Side-chain changes in a minibinder against mitochondrial 5-demethoxyubiquinone hydroxylase

The starting design is a 63-residue minibinder, two helices joined by an acidic loop, with its first helix lying against mitochondrial 5-demethoxyubiquinone hydroxylase. All structures here are computed, and binding effects are predicted from them rather than measured.

Target: MLAFRPQSAPLRLLTRSVSSKCKIEEIIRVDHAGELGADVIYAGQMAVLGSTSKGPIIKHMWDQEKGHRAKFEELIRKHRVRPTVMTPIWKVAGFALGAGTALLGDKAAMACTVAVETVIVDHYNDQLRELMEDPEANKELLETITRFRDEEQEHHDCGIDHGAEQAPFYKALTEAIKLGCKGAIAISKVI

Starting design: MSEEEEKEERKSLLRRIFNMFMRVLFDDDYDDDDDYYDYYDYYYYMNLEIGRIMKRIYERAQQ

Predicted starting complex, target first:
């Protein structure tokens, strides 16, 4: 019997260390892209609806996303993570989505918010499950992402409360937006 | 509402959309007088990665 037992402990420590650093950089990169996307979506909505009765609630959500984006830009600098190369494209696409749905009506803008925040909340929950594998090493990210996830859930609920589900073609609209958001996340993980 | 007033509202809306779009593209919401060394490193890395990605895409298209 030729049973080889590789020395796994030192190799596993090296592999785990490299994997943990790559995972942290991927999380910061993709979450920065997501928060930047949300920022510009709300900017697009504000450009169209800012003077309407929906303006104050959209402004409140937009201000929170600016804070989220600023935090991940801080983490980018702290950890020397390069932002996704797709940043200019996400700015254009996010603004077009936010302004475009707002031009369709305030309920379509709220449906856009609901769709985007649904994807973001699910994405953050996936990351939190991964980060809980080493809570002491991941304390800062766990605290940050938990707080941001809860605020994004509030944005989702706000969209529902302000008529998102009454948007024309709500299911088709939200499913298309969710698919686009999931694709953007997948691209931002790699690039 | 007169036709003239509708034209002015559309022009105002388009101006607001354009102004916000240009702000999104060229003005960082975190742009204060604190755009120091990290700011230049950040943009430097972005430009390098864009160049690497474009080159990789070009090379794959030649396959």
């Amino acid at each position: 019997m030729l049973a080889f037992r590789p020395q796994s402990a030192p190799l596993r420590l090296l592999t785990r260390s490299v994997s943990s650093k790559c995972k942290i950089e991927e999380i910061i990169r993709v979450d920065h892209a997501g928060e930047l996307g949300a920022d510009v979506i709300y900017a697009g909505q504000m450009a169209v609806l800012g003077s309407t009765s929906k303006g104050p609630i959209i402004k409140h959500m937009w201000d929170q996303e600016k804070g989220h984006r600023a935090k991940f830009e801080e983490l980018i600098r702290k950890h020397r993570v390069r932002p996704t190369v797709m940043t200019p494209i996400w700015k254009v696409a996010g603004f077009a989505l936010g302004a475009g749905t707002a031009l369709l009506g305030d309920k379509a803008a709220m449906a856009c918010t609901v769709a985007v925040e649904t994807v973001i909340v699910d994405h953050y929950n996936d990351q939190l499950r991964e980060l809980m594998e080493d809570p002491e090493a991941n304390k800062e990210l766990l605290e940050t992402i938990t707080r941001f996830r809860d605020e994004e859930q509030e944005h989702h609920d706000c969209g529902i409360d302000h008529g998102a589900e009454q948007a024309p073609f709500y299911k088709a609209l939200t499913e298309a937006i969710k698919l686009g958001c999931k694709g953007a996340i997948a691209i931002s993980k790699v690039i | 509402m007169s036709e003239e007033e509708e034209k002015e509202e559309r022009k105002s809306l388009l101006r607001r959309i354009f102004n916000m779009f240009m702000r999104v593209l060229f003005d960082d919401d975190y742009d204060d007088d604190d755009d120091y060394y990290d700011y230049y490193d950040y943009y430097y890395y972005m430009n390098l990665e864009i160049g690497r990605i474009m080159k990789r895409i070009y090379e794959r298209a030649q396959q």

Binder Leu13, Ile17, Met20, Phe21 and Val24 form a hydrophobic stripe over a target patch that includes Val40, Ala47, Val48, Trp62, Val92 and Phe95. In the loop, Asp28 sits near target Glu73. From the second helix, Tyr42 rests on target Pro83 and Tyr45 hydrogen-bonds to target Arg80.

Once Glu9Leu + Asp27Lys + Tyr58Leu is introduced, the binder is predicted to be neither tighter nor weaker. None of these positions holds a steady contact before or after. The pose shifts and binder Asp29 gains a salt bridge to target Arg69, but the starting sequence remains the working design.

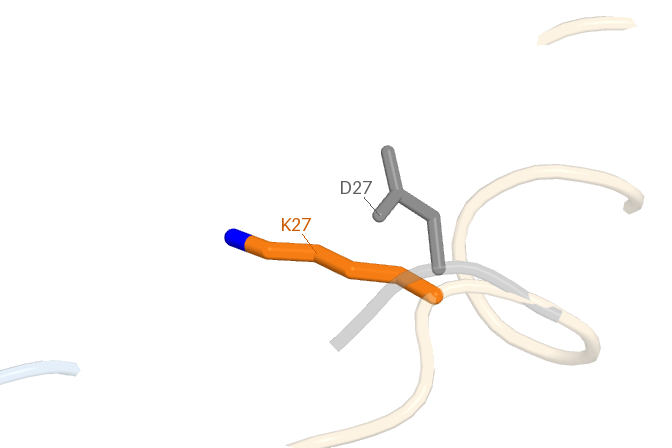
Asp27Lys, with the old side chain gray and the new one orange; target residues, blue in close-ups, are too distant to appear here. In every panel, a dashed line is a polar contact in that particular model; the description keeps to bonds found in a majority of the models.

Against the working design, Ile17Gln + Met46Ala is predicted to be weaker, with no reliable pose. Ile17 lies against target Val48, Phe95 and Leu103, whereas Met46 only grazes target Val85. A polar amide probably suits that greasy patch poorly, though the two substitutions are not separated.

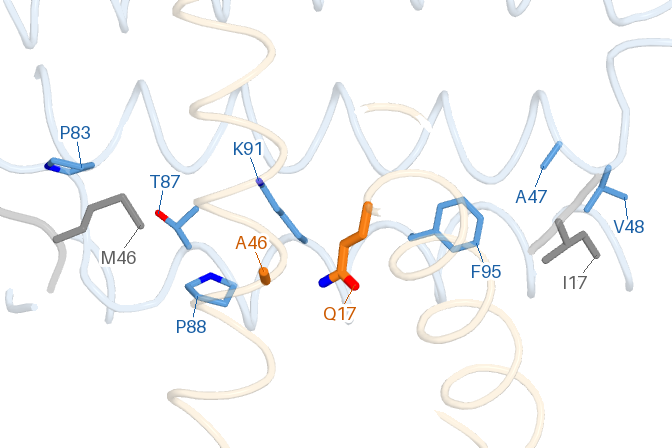
Ile17Gln + Met46Ala laid onto the earlier pose, with target Ala47, Val48, Pro88 and Phe95 among the neighbors.

Modelled binding by Arg23Asn + Leu25Glu + Met46Phe trails that of the working design, and its placement is uncertain. Arg23 has no steady partner, while Leu25 brushes target Lys91 and Val92, and Met46 target Val85. Such light contacts do not readily explain the loss.

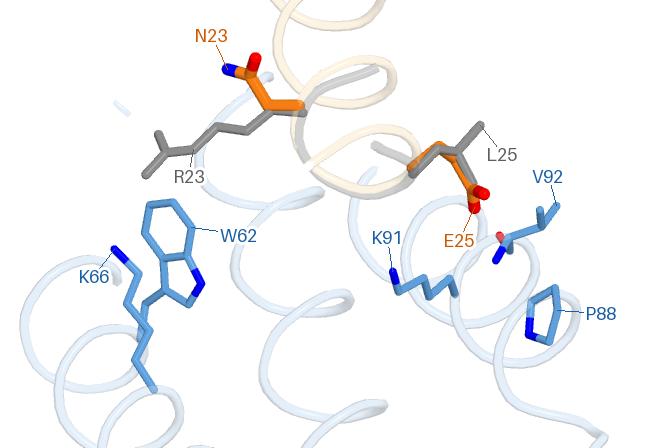
Leu25Glu and Arg23Asn near target Trp62, Lys66, Pro88, Lys91 and Val92.

For Asp38Asn + Ile53Thr, predicted affinity is similar to the working design's. The pose moves, but neither second-helix position engages the target before or after, and the substitutions are dropped.

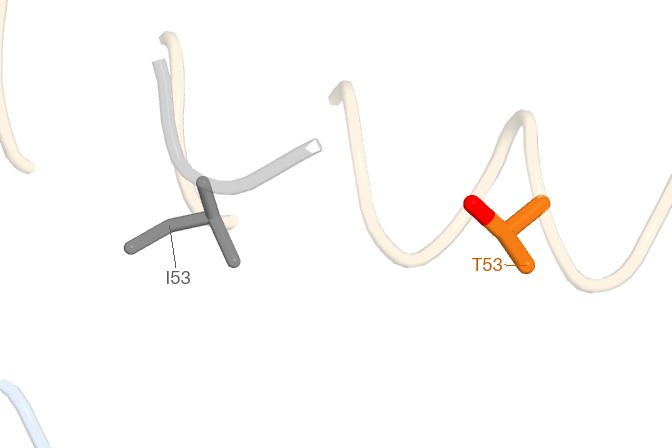
Ile53Thr, with the old binder laid onto the new pose and no target residue within range.

With Asp28Ala + Asp29Pro + Tyr43Glu, predicted affinity increases, and this becomes the working design. None of the new side chains makes a steady contact, but removing Asp28 plausibly relieves repulsion from target Glu73. In the shifted pose, binder Asp27 forms salt bridges with target Arg69 and Lys91, and binder Tyr30 meets target Lys59. The credit belongs to the three together.

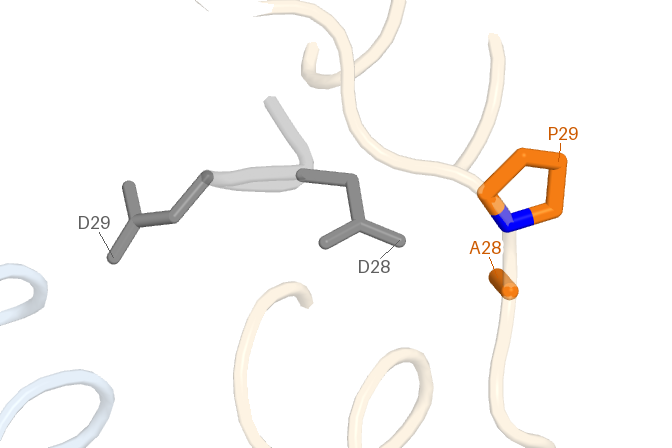
Asp28Ala and Asp29Pro, with the old binder laid onto the new pose and no target residue near enough to draw.

Once Ile17Met + Asp27Tyr is introduced, the binder is expected to be weaker, and it cannot be placed with confidence. Tyrosine cannot keep the salt bridges to target Arg69 and Lys91, and flexible methionine replaces a branched side chain against target Phe95. Either could contribute.

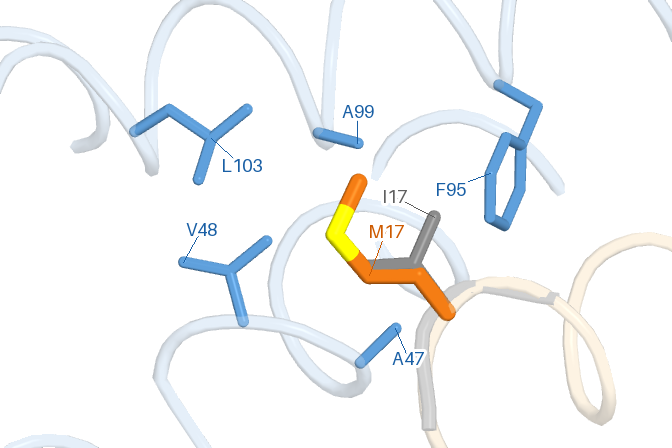
Ile17Met among target Ala47, Val48, Phe95, Ala99 and Leu103.

Compared with the working design, Asp27Tyr + Asp35Tyr is computed to be weaker. The same salt bridges are given up, while Asp35 has no steady contact to lose. Without a dependable pose, we cannot tell whether either ring finds a partner.

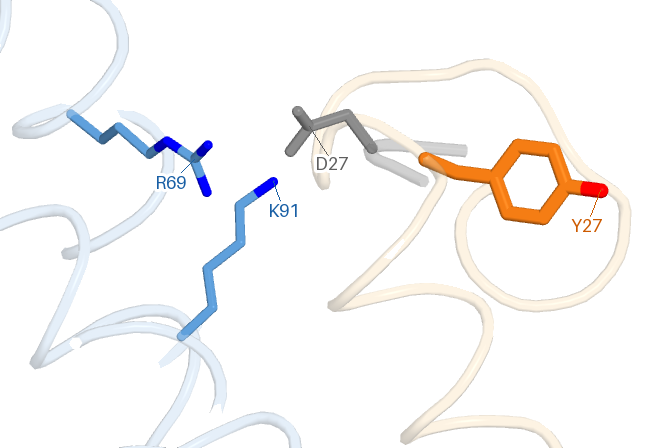
Asp27Tyr beside target Arg69 and Lys91.

Predicted binding by Leu13Pro + Phe21Arg falls far behind the working design, with no convincing pose. Leu13 covers target Val48, and Phe21 sits on target Val92 and Phe95. Proline probably disturbs the helix, while arginine brings charge to a nonpolar surface.

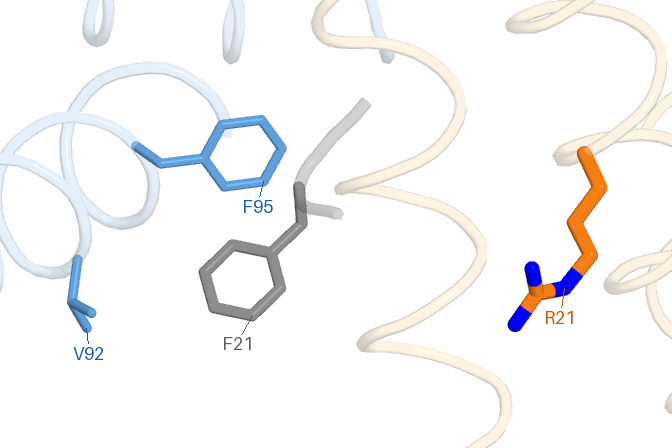
Phe21Arg laid onto the earlier pose, beside target Val92 and Phe95.

For Ile17Met + Asp35Tyr + Asn47Ala, computed affinity is lower than the working design's. Met17 keeps target Val48 and Leu103 but loses Phe95, as does binder Val24. The new Tyr35 only skims target Met46 and Gly50, position 47 stays out of contact, and binder Tyr30 picks up target Lys66. Poorer coverage of target Phe95 is a plausible cause.

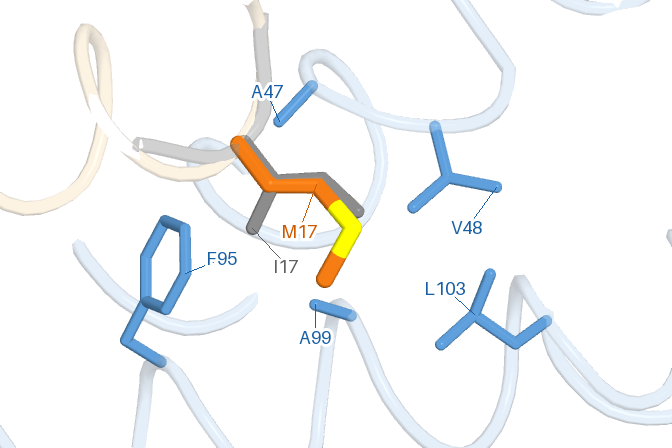
Ile17Met with target Ala47, Val48, Phe95, Ala99 and Leu103.

The Val24Pro + Tyr30Arg candidate's predicted affinity decreases sharply, and its pose is unresolved. Val24 nestles against target Val40, Lys91 and Phe95, with a backbone hydrogen bond to that lysine, and Tyr30 leans on target Lys59 and Trp62. Proline may distort the helix, and arginine may be repelled by target Lys59.

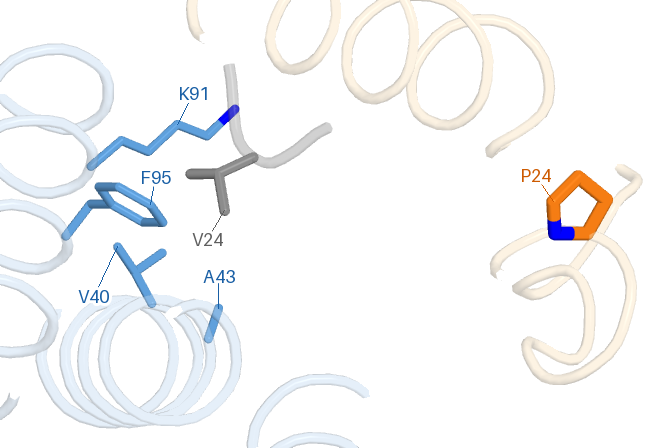
Val24Pro laid onto the earlier pose, among target Val40, Ala43, Lys91 and Phe95.

Once Ile17Met + Asp27Tyr + Tyr44Arg is introduced, modelled binding becomes weaker, with no trustworthy placement. Tyr44 has no steady target contact, and replacing it does not rescue the pair that alters the hydrophobic stripe and removes the Asp27 salt bridges.

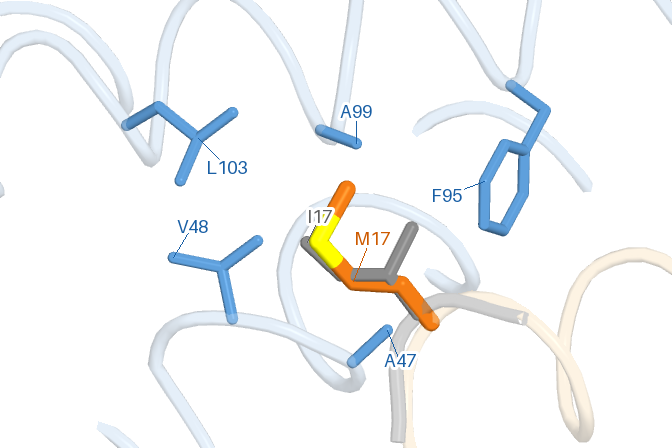
Ile17Met facing target Ala47, Val48, Phe95, Ala99 and Leu103.

Against the working design, Asp27Tyr + Asp35Tyr + Arg52Pro is predicted to be weaker, and the pose is again uncertain. Of the replaced residues, only Asp27 steadily engages the target. Proline could strain the second helix, but the two tyrosines already fare poorly without it.

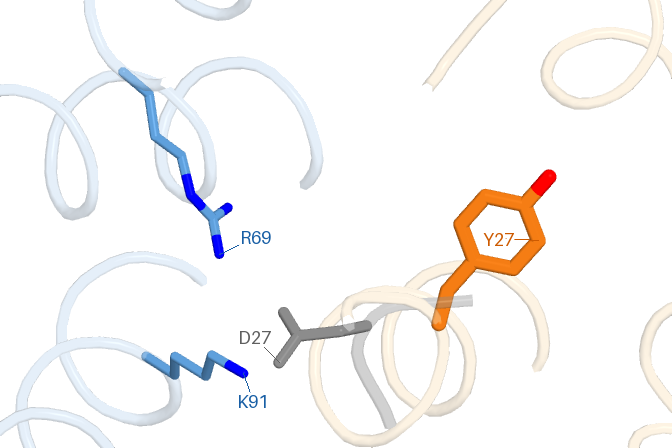
Asp27Tyr near target Arg69 and Lys91.

Computed binding by Val24Leu + Leu25Lys + Asp27Asn trails the working design by a wide margin, leaving no reliable pose. Leucine may crowd the site between target Val40 and Phe95. The other substitutions put a positive charge near target Lys91 and remove its acidic partner, which may add to the cost.

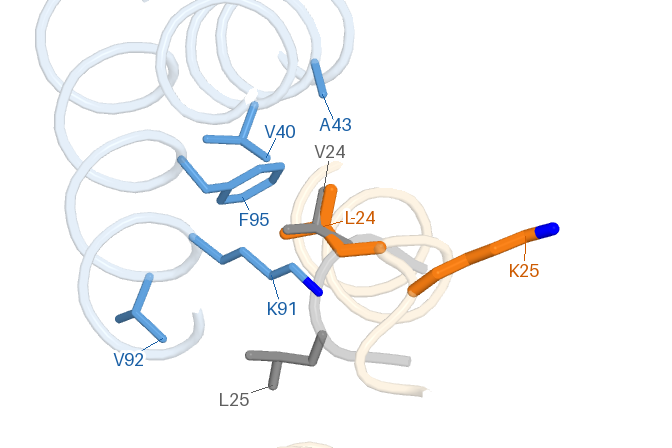
Val24Leu and Leu25Lys with target Val40, Ala43, Lys91, Val92 and Phe95.

For Asp27Tyr + Glu49Ile, predicted affinity is far higher, and this candidate becomes the working design. The pose shifts: in place of the old salt bridges, Tyr27 lies against target Arg69 and Glu73 and hydrogen-bonds to the latter. Binder Pro29 also reaches target Glu73, and binder Asp35 settles against target Arg80 in a salt bridge. Binder Val24 releases target Lys91, and binder Tyr30 leaves target Lys59.

Position 49 makes no steady contact as either residue, so the contacts do not explain its role. Every earlier Asp27Tyr candidate carries Ile17Met or Asp35Tyr and lacks Glu49Ile, suggesting that the tyrosine's value depends on its company.

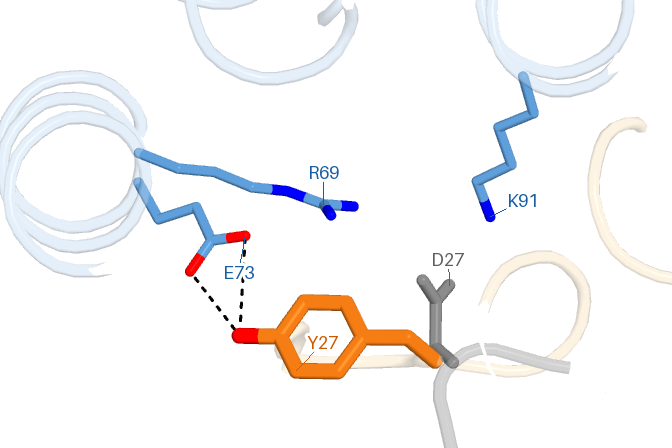
Asp27Tyr with target Arg69, Glu73 and Lys91.

With Glu6Lys + Asp34Pro + Asp35Tyr, predicted affinity increases, and all three are carried forward. Position 6 stays off the target, and Pro34 gives up a glancing contact with target Arg77. Tyr35 still rests on target Arg80, trading the salt bridge for a hydrogen bond to its backbone.

Binder Val24 regains target Lys91, binder Tyr30 meets target Arg77, and binder Tyr36 hydrogen-bonds to the backbone of target Ile76. Binder Tyr36 and Tyr39 leave target Arg82, and Tyr39 stops packing against target Thr84. Since Asp35Tyr appears earlier in losing candidates, the shifted pose or neighboring proline may be what accommodates it.

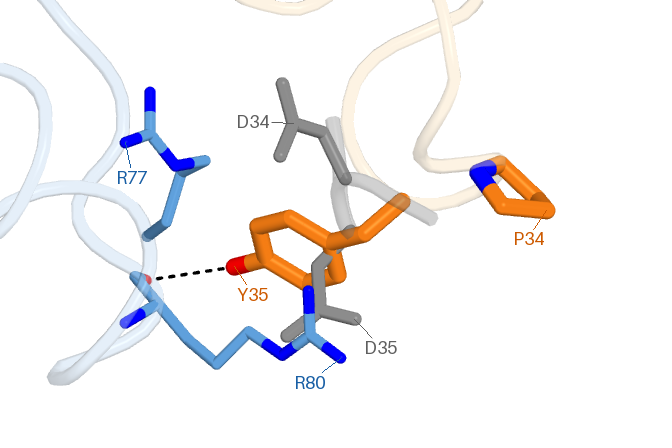
Asp35Tyr and Asp34Pro beside target Arg77 and Arg80.

Once Leu25Ala + Tyr30Glu + Ile50Thr is introduced, the binder is predicted to be far weaker, with no settled pose. In the working design, Tyr30 spans target Glu73, Ile76, Arg77 and Pro83, Ile50 covers target Pro88 and Val92, and Leu25 makes a backbone hydrogen bond to target Lys91. Glutamate probably sacrifices ring packing and repels target Glu73, while threonine offers less hydrophobic surface.

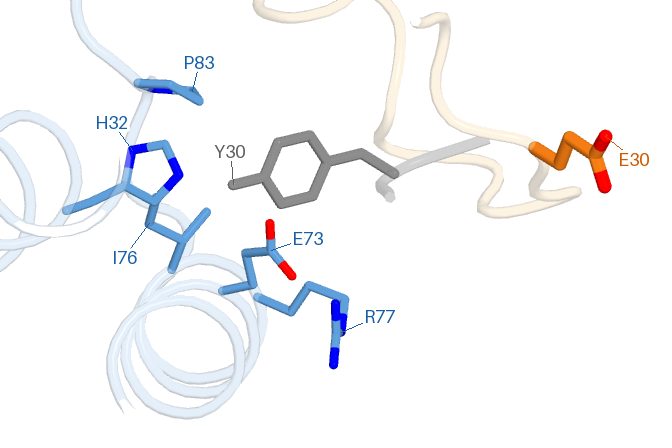
Tyr30Glu laid onto the earlier pose, among target His32, Glu73, Ile76, Arg77 and Pro83.

The best design overall carries Glu6Lys + Asp27Tyr + Asp28Ala + Asp29Pro + Asp34Pro + Asp35Tyr + Tyr43Glu + Glu49Ile. It is predicted to bind far better than the start, with a confidently modelled interface.

Final design: MSEEEKKEERKSLLRRIFNMFMRVLFYAPYDDDPYYYDYYDYEYYMNLIIGRIMKRIYERAQQ

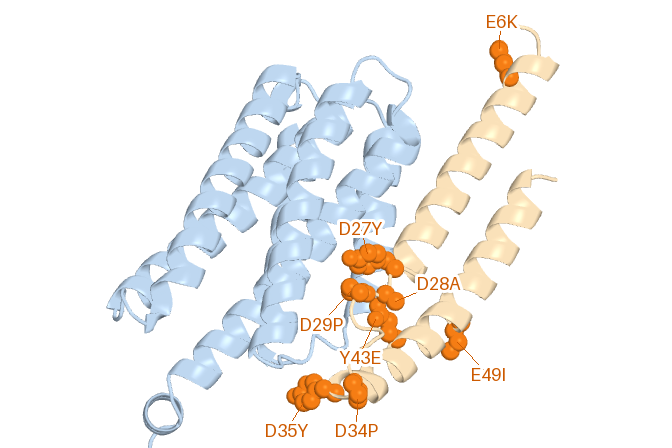
The final complex, with the target pale blue, the binder pale orange and side chains that differ from the start as orange spheres.

The predictions favor an intact hydrophobic stripe of binder Leu13, Ile17, Met20, Phe21 and Val24 over the patch around target Val48 and Phe95, with binder Met46 and Ile50 covering target Pro88. Along the target stretch from Arg69 to Pro88, they favor tyrosines at binder positions 27, 30, 35, 36, 39 and 42, all of which pack and most of which also hydrogen-bond. Those at 27 and 35 succeed only in certain combinations. Acidic residues fit where they meet a positive partner, as binder Asp33 does with target Arg80 and binder Glu43 with target Lys91.

Because substitutions always come in groups, what to avoid is inferred: proline or polar residues in the stripe, methionine at 17, extra bulk at 24, charge at 25, and acidic loop residues close to target Glu73.